# Substitutions in a nanobody directed at a BrnT family toxin

The nanobody covered a surface of the target, a BrnT family toxin from a Bryobacterales bacterium, made up of several strands, neighboring loops and a helix near the C-terminus. CDR2 lay over the strands, while CDR3 reached from the strands to the helix. All structures and binding outcomes described here were computed, and none was measured.

Target sequence: MSFVYEFEWDRSKASANVTKHAVDFKLAATVFKDPLAATIFDGDHSGDEQRWVTIGKDEDGRYILVVHTFQEVEPNRASVRIISARRPTKPEIAQYEETYQ

Starting nanobody sequence: QVQLVESGGGVVQTGDSLMLSCTVSGHTSSIEAVGWFRQTPRKQREFVAAIFWIGGITIYGNSVKGRFTVSRDNAKNMVYLRMNSLKPEDTAVYFCAVVREGRWLRRRPSAFDYWGQGTQVTVSS

Predicted complex (target, then binder):
């Protein structure tokens, strides 16, 4: 497939995020491979730039909540800047797990 | 409360391109995102693509990534699915559907509140 997500982040924010939340942004990026990932617009924190919240499972099967931007760079390529990442709360996990049944 | 009408379906050949349209009417201010699903003769609804109403973030299903593009026209309340390099496996009824404002976009039919009636796409070999 030729569609590509390119991930970027501020290195000092990535380090601070590990200290504060014990979540590595490189691991957080793997959430975007989760076919069941859930996303919502983050209107409360969309000031100068638009932000989204995505919840999904990382490559180890554990939940991560990622705050990020999105910019289409080319028709088949988008840039995703990771702003923060943490473990979701139980209510947030329920947003992911709201059942298909 | 929100009405959806798909158009642009038809019969095409392998390798062709086709563009589907979804006209959204009613209470459009209550929309978080619009998605496309497809249903094969075996009656599975598969996530195809979605676009957020505000900000235009796009999400693609694995089987169509790189071949299909979703877009929208705010002035016309329309969402488009451009399908390139079509294969017989893309033969399906294509539905557009809406996620209400304040709800999370998930790649599952149960996450979508309003549905169109669908348009048939048939890809001949």
């Amino acid at each position: 497939m030729s569609f590509v997500y390119e991930f970027e982040w501020d290195r000092s924010k990535a380090s601070a995020n590990v200290t504060k939340h014990a979540v590595d942004f490189k691991l957080a990026a793997t959430v975007f491979k989760d076919p069941l990932a859930a996303t919502i617009f983050d209107g409360d924190h969309s000031g100068d730039e638009q932000r989204w919240v995505t919840i999904g499972k990382d490559e180890d099967g554990r939940y991560i909540l990622v705050v990020h931007t999105f910019q289409e760079v080319e028709p088949n390529r988008a840039s995703v800047r990771i702003i923060s990442a943490r473990r979701p709360t139980k209510p947030e996990i329920a947003q992911y797990e709201e059942t298909y049944q | 409360q929100v009405q959806l009408v798909e158009s642009g379906g038809g019969v095409v050949q392998t390798g062709d391109s086709l563009m589907l349209s979804c006209t959204v009417s009613g209470h459009t201010s209550s929309i978080e995102a619009v998605g496309w699903f497809r249903q094969t003769p075996r009656k599975q609804r598969e996530f195809v693509a979605a676009i957020f109403w505000i900000g235009g973030i796009t999400i693609y299903g694995n089987s169509v990534k790189g071949r299909f593009t979703v877009s929208r026209d705010n002035a016309k309340n329309m969402v488009y699915l451009r399908m390139n390099s079509l294969k017989p496996e893309d033969t399906a009824v294509y539905f557009c559907a809406v996620v209400r404002e304040g709800r999370w976009l998930r790649r599952r039919p149960s996450a979508f509140d309003y549905w169109g009636q669908g348009t048939q796409v048939t890809v001949s070999s």

Residues were numbered sequentially along each chain, not by an antibody scheme. Each step made substitutions in the best design so far and was compared with it.

## Step 1: R106Q

The predicted result of R106Q was an improvement. In CDR3, the arginine had hydrogen-bonded to target Q95 and formed a salt bridge with E98. Glutamine instead hydrogen-bonded to the target backbone at L36 and Y96 and packed against A38 and Y96. A shorter, neutral amide may have fitted better between loop and helix. R106Q was carried forward.

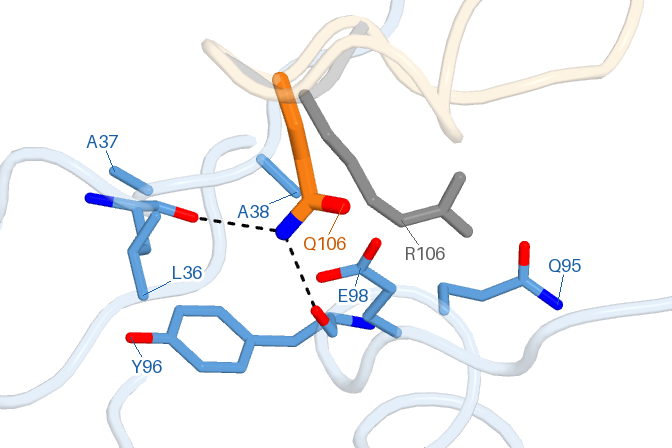
R106Q near target L36, A38, Q95, Y96 and E98, with the old side chain in gray, the new one in orange and target residues in blue. These views use one predicted model apiece and draw its polar contacts as dashes; the description keeps to bonds found in a majority of the models.

## Step 2: I54T

Due to I54T, the modeled interaction was reinforced. The CDR2 isoleucine had rested against target F41, whereas the threonine residue used its backbone to hydrogen-bond to target Q50. The smaller side chain may have let the loop settle within bonding distance. I54T was kept.

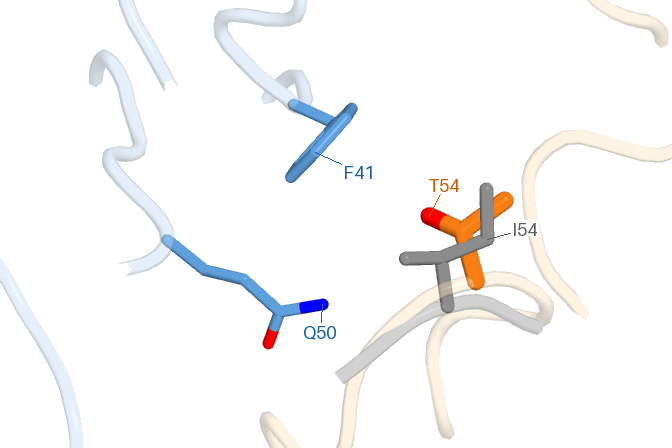
I54T beside target F41 and Q50.

## Step 3: I59T

Modeled next was I59T, which appeared to impair binding severely. The CDR2 isoleucine had only grazed target T39, and threonine made no consistent contact. Farther away, binder R108 and S110 lost their interactions with target E98. The local contacts did not explain so large an effect, although I59 may have supported the binder's own loops. The substitution was discarded.

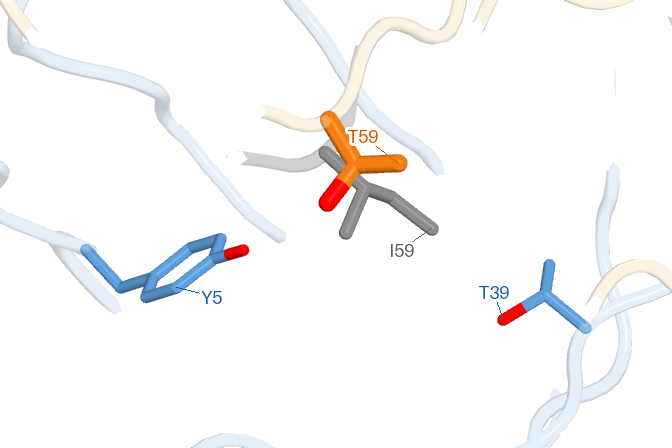
I59T with target Y5 and T39.

## Step 4: F52M+W104F

For F52M+W104F, the prediction was a large setback. Binder F52, in CDR2, had packed against target T39, I40 and W52. Binder W104, in CDR3, had occupied a largely nonpolar patch formed by target A38, T39, I40, V53, I55 and Q95. The variant could not be placed reliably on the target and was dropped, and this step alone could not assign the loss to either substitution.

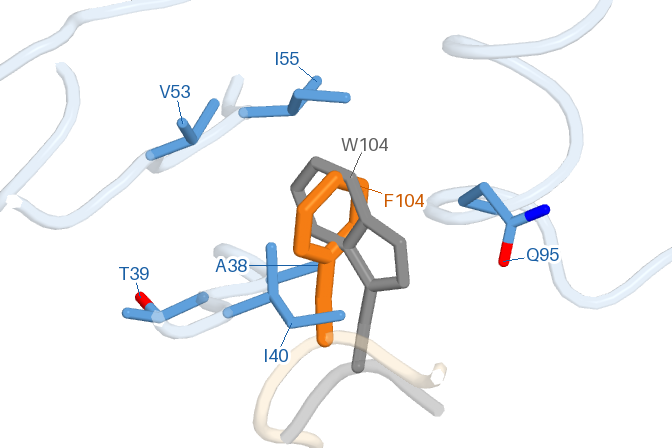
W104F, laid onto the earlier design's pose, among target A38, T39, I40, V53, I55 and Q95.

## Step 5: F52M

With F52M alone, the computed interaction was severely undermined. Again no dependable binding geometry emerged, so this substitution was sufficient to produce a loss like that in step 4. Methionine is hydrophobic but flexible, and probably could not replace the flat ring against target T39, I40 and W52. Binder F52 stayed.

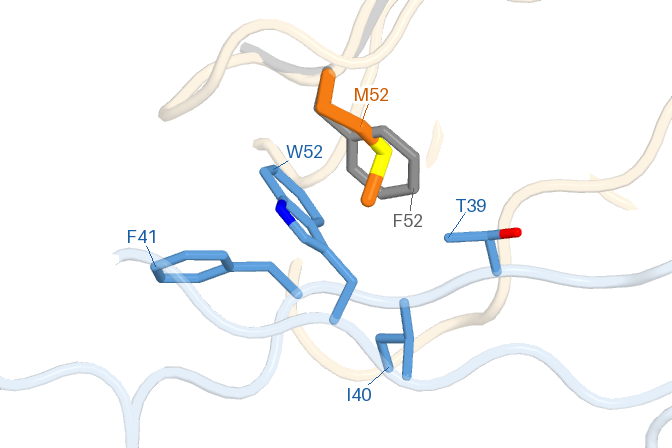
F52M facing target T39, I40, F41 and W52.

## Step 6: R107D

When R107D was modeled, it appeared to impair binding greatly. The CDR3 arginine had lain against target P35, and with aspartate the binder's position became uncertain. A short acidic side chain may have lost that packing and been repelled by nearby target D34. The arginine was retained.

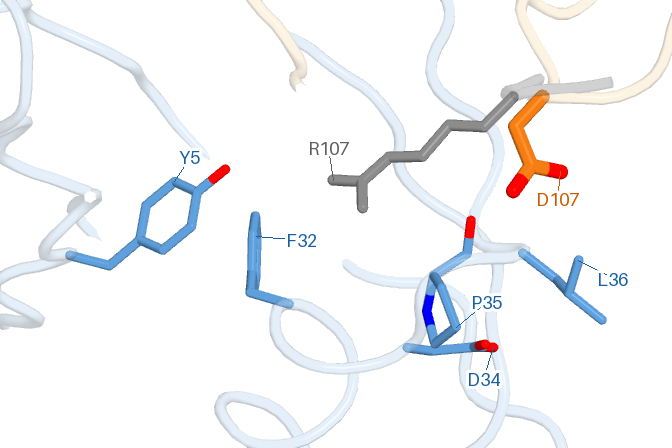
R107D near target Y5, F32, D34, P35 and L36.

## Step 7: G56K+A111P

The predicted result of G56K+A111P was a major setback. Binder G56, in CDR2, had only brushed target Q50, W52 and F70, and A111, in CDR3, had been marginally in contact with target E98. The variant gave no trustworthy complex and was rejected. Removing a glycine and adding a proline both restrict the backbone, so either could have distorted its loop.

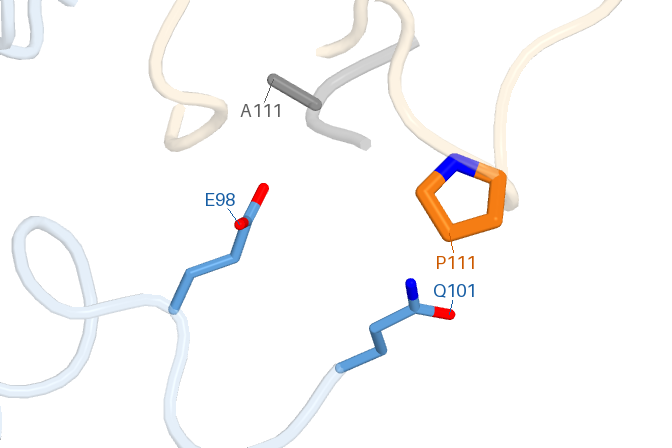
A111P, laid onto the earlier design's pose, with target E98 and Q101.

## Step 8: G55E+T58N

Due to G55E+T58N, the predicted interaction was undermined. In CDR2, E55 packed against target F41, Q50 and W52, where glycine had made little contact, while position 58 remained peripheral. However, binder E32 and T54 lost their hydrogen bonds to target F41 and Q50, and binder F52 came away from target I40. The added bulk may have displaced its neighbors, though neither substitution was tested alone. The pair was not kept.

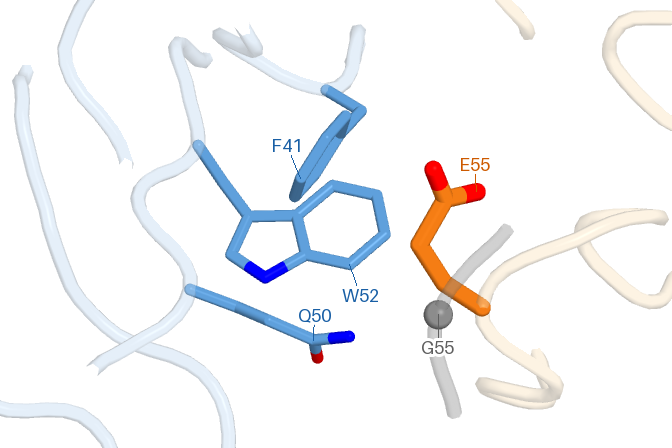
G55E beside target F41, Q50 and W52.

## Step 9: R108Y

The substitution modeled here was R108Y, and it appeared to weaken binding sharply. The CDR3 arginine had hydrogen-bonded to the backbone of target Y96 and formed a salt bridge with E98. Tyrosine exchanged these for packing against target L36 and Y100, which apparently did not compensate for losing a positive charge at the acidic end of the helix. R108 remained in place.

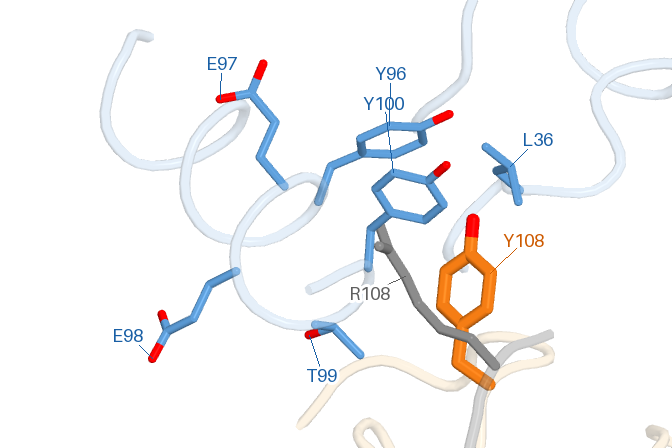
R108Y with target L36, Y96, E98 and Y100.

## Step 10: I57M+W104F

For I57M+W104F, the prediction was a large improvement. In CDR2, M57 kept the isoleucine's contacts with target W52 and F70 and also reached T39 and H68. Binder F104 covered the same patch as tryptophan except for target V53. Elsewhere, binder E32 gained packing against target I40, and T54 lost its hydrogen bond to target Q50.

The longer, unbranched methionine plausibly filled more space over the strands while phenylalanine preserved an aromatic anchor, but their contributions were not separated. Both were carried forward.

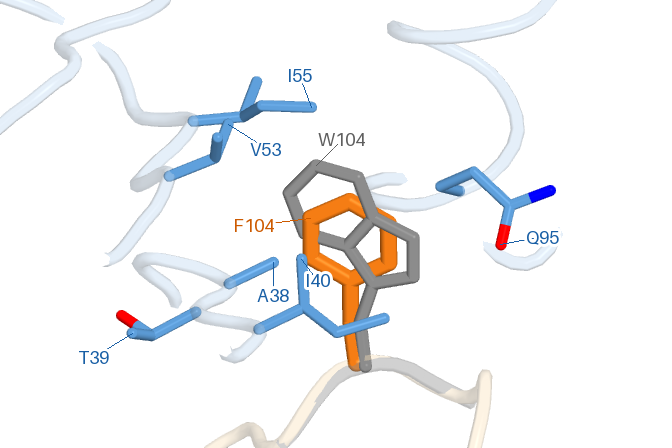
W104F among target A38, T39, I40, V53, I55 and Q95.

## Step 11: F52G+F104L

Owing to F52G+F104L, the modeled interaction was badly undermined, and no well-defined complex remained. Glycine removed the ring that had lain against target T39, I40 and W52, while leucine offered a smaller, nonaromatic surface to the patch around target A38 and I55. Either loss could have mattered, and both phenylalanines were retained.

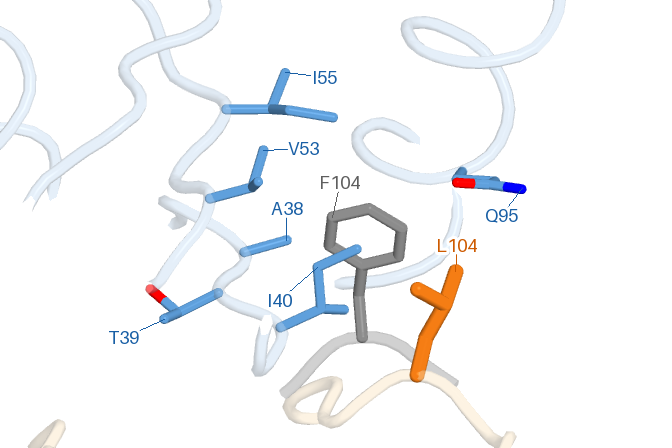
F104L facing target A38, T39, I40, V53, I55 and Q95.

## Step 12: M57R+Q106R

Modeled together, M57R+Q106R appeared to impair binding greatly. Binder R57 still touched target W52 and F70 but no longer T39 or H68. The restored R106 regained its salt bridge with target E98 and bonded to the backbone of Q95 and Y96, but lacked glutamine's bond to L36. Binder Y60 also lost contact with target F3, and R108 its bond to target Y96. The result was consistent with step 1, although a charge among the aromatic residues facing position 57 may also have been costly. Neither substitution was adopted.

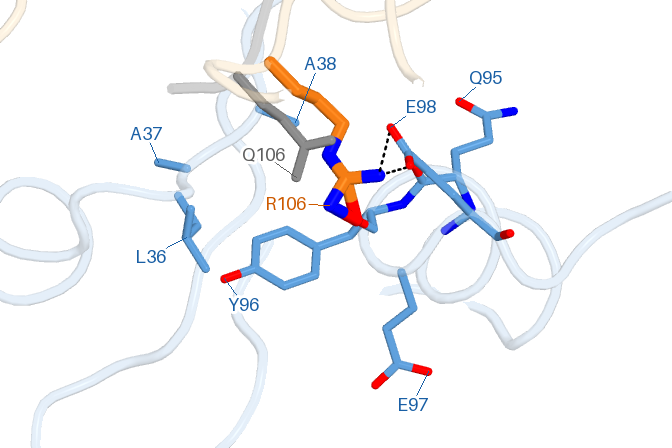
Q106R near target L36, A38, Q95, Y96 and E98.

## Step 13: E32Q

The predicted result of E32Q was an essentially neutral change. In CDR1, glutamine preserved the hydrogen bond to the backbone of target F41 but lost the packing against I40, while binder F52 gained contact with target F41. The hydrogen bond apparently did not require a charge. The best design so far kept E32.

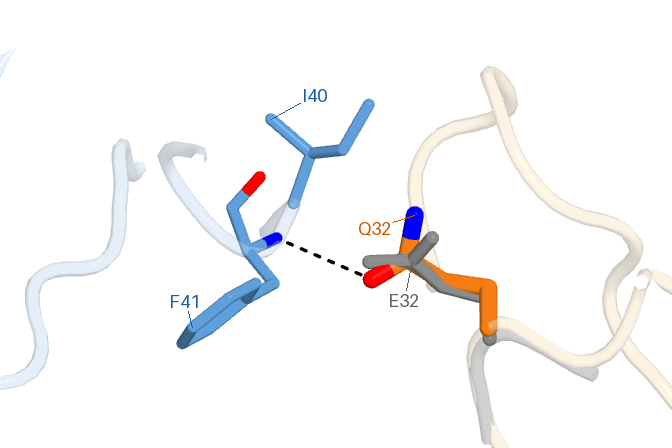
E32Q beside target I40 and F41.

## Step 14: F52Y

Due to F52Y, the computed interaction was strongly undermined. Tyrosine hydrogen-bonded to the backbone of target T39 and still packed against T39 and W52, but not I40. In CDR3, Q106 and R108 gained contacts with target T99 and Y100, while R108 and S110 lost their hold on target E98. Accommodating the hydroxyl may have disturbed the wider interface. F52Y was discarded.

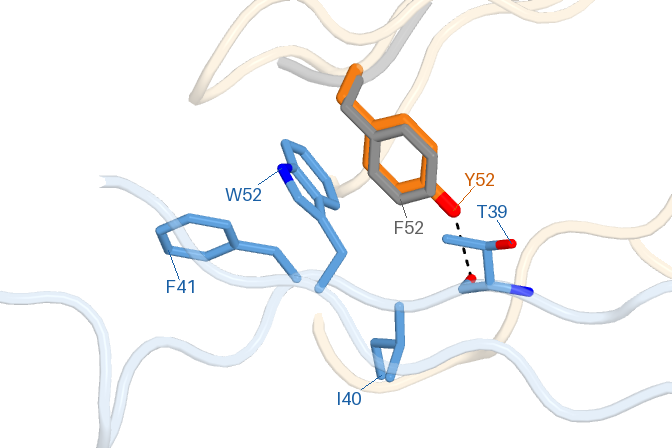
F52Y with target T39, I40, F41 and W52.

## Step 15: G56L+F104I

The pair modeled here was G56L+F104I, and it appeared to impair binding severely, leaving the binder's placement unresolved. Leucine added bulk where glycine had just skimmed target W52 and F70, and a branched isoleucine replaced the ring lying against target I40, I55 and their neighbors. Crowding in CDR2 and poorer filling of the patch were both plausible causes. The pair was rejected.

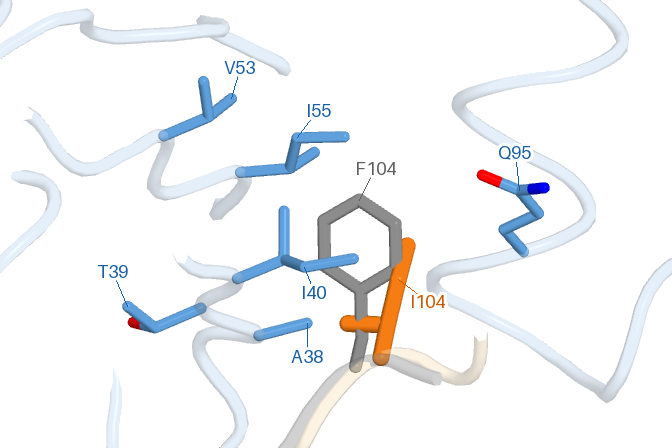
F104I among target A38, T39, I40, V53, I55 and Q95.

## Step 16: S110F

For S110F, the prediction was a large setback. The CDR3 serine had hydrogen-bonded to target E98, and the variant yielded no credible arrangement on the target. Phenylalanine lacks the hydroxyl and may have been too bulky for this polar site. S110 was kept.

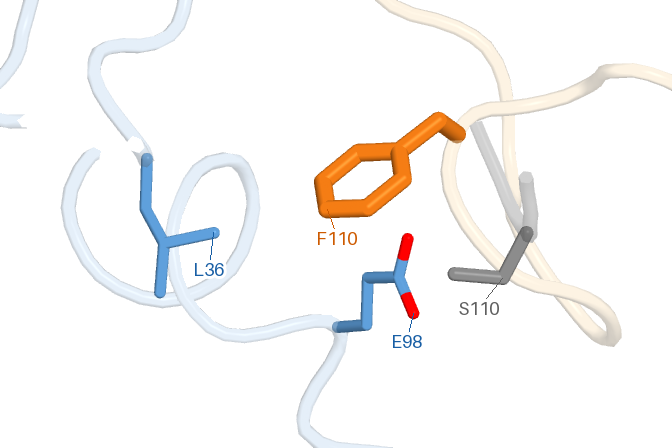
S110F, laid onto the earlier design's pose, near target L36 and E98.

## Step 17: F104N

With F104N, the predicted interaction was severely undermined. The ring had packed against target A38, T39, I40, I55 and Q95, and without it the complex was poorly defined. A small polar amide probably left this largely nonpolar patch unfilled. F104 stayed.

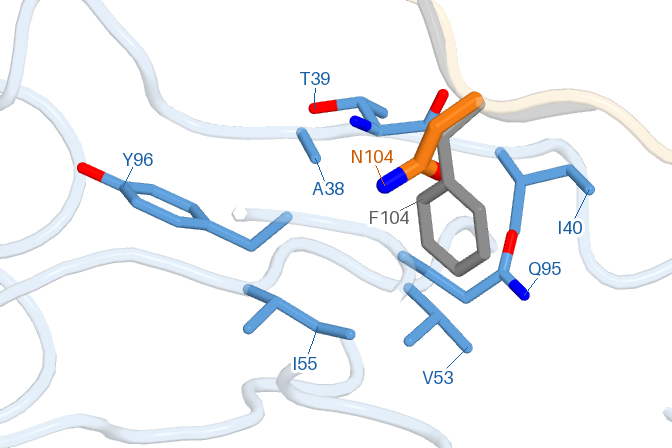
F104N, laid onto the earlier design's pose, facing target A38, T39, I40, I55 and Q95.

## Step 18: L105P

When L105P was modeled, it appeared to impair binding greatly, and no reliable docking emerged. The backbone of this CDR3 leucine had hydrogen-bonded to that of target T39, on a strand. Proline has no amide hydrogen and constrains the chain, so it probably disrupted that pairing. The leucine was retained.

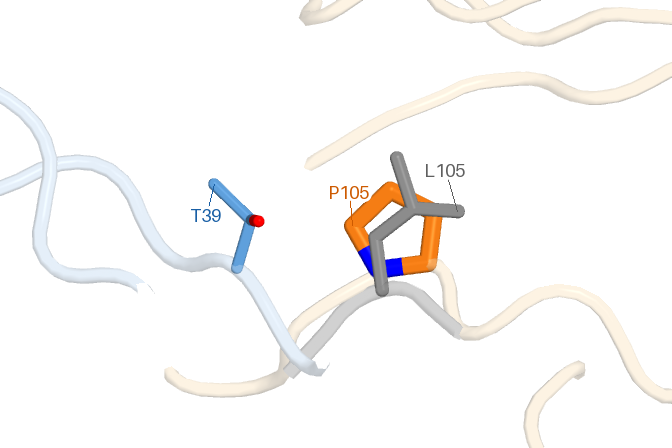
L105P beside target T39.

## Step 19: T58V+S110Y

The predicted result of T58V+S110Y was a major setback. Binder V58 stayed at the fringe of the interface, while Y110 bonded to the backbone of target T99 in place of serine's bond to E98. The binder shifted, and Q106 and R108 lost their hydrogen bonds to the target backbone. As in step 16, a large ring at position 110 may have fitted poorly, but a contribution from T58V could not be excluded. The pair was dropped.

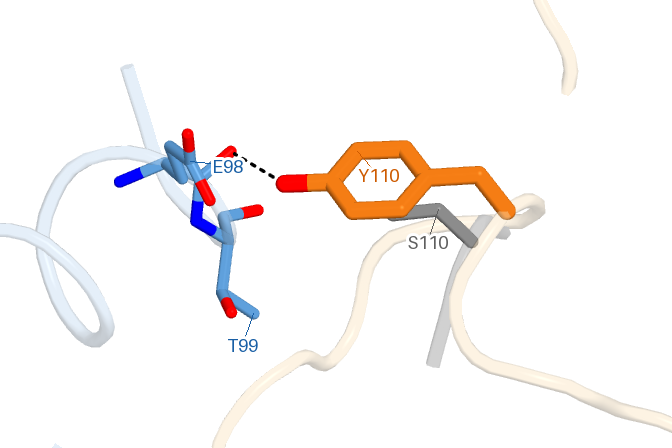
S110Y near target E98 and T99, with the old binder laid onto the new pose.

## The final design: I54T+I57M+W104F+R106Q

The best design overall was the one reached in step 10. It was predicted to bind far better than the starting nanobody, and its interface was modeled with confidence.

Final nanobody sequence: QVQLVESGGGVVQTGDSLMLSCTVSGHTSSIEAVGWFRQTPRKQREFVAAIFWTGGMTIYGNSVKGRFTVSRDNAKNMVYLRMNSLKPEDTAVYFCAVVREGRFLQRRPSAFDYWGQGTQVTVSS

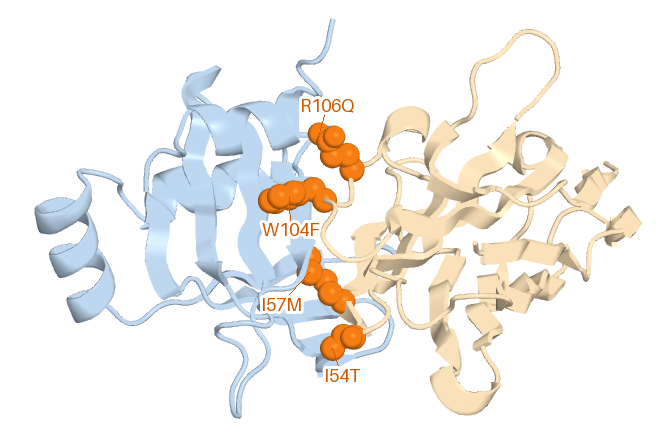
The whole final complex, with the target in pale blue, the binder in pale orange and the side chains that differ from the start as orange spheres.

## What this target wanted from a binder

Over the target's strands, the predictions favored hydrophobic side chains of specific shape. Binder position 52 did best with phenylalanine against target T39, I40 and W52, with methionine and even tyrosine far behind. Position 104 favored an aromatic ring on the patch around target A38, I40 and I55, and the best combination paired F104 with M57. Asparagine at 104 was strongly disfavored, as were leucine and isoleucine, though those two were tried only alongside other substitutions.

Around this core, the predictions favored polar contacts: glutamate or glutamine at binder position 32 for the backbone of target F41, an available backbone at 105 for target T39, and glutamine at 106 for the backbone of target L36 and Y96. Target E98 was best served by binder R108 and S110. Threonine was preferred to isoleucine at binder position 54, where it finally lay against target F41.

The predictions argued against proline at binder position 105, aspartate at 107, aromatic rings at 108 or 110, threonine at 59 and, on the evidence of paired substitutions only, replacing the CDR2 glycines. New contacts did not help when they came at the expense of the binder's hold on target E98.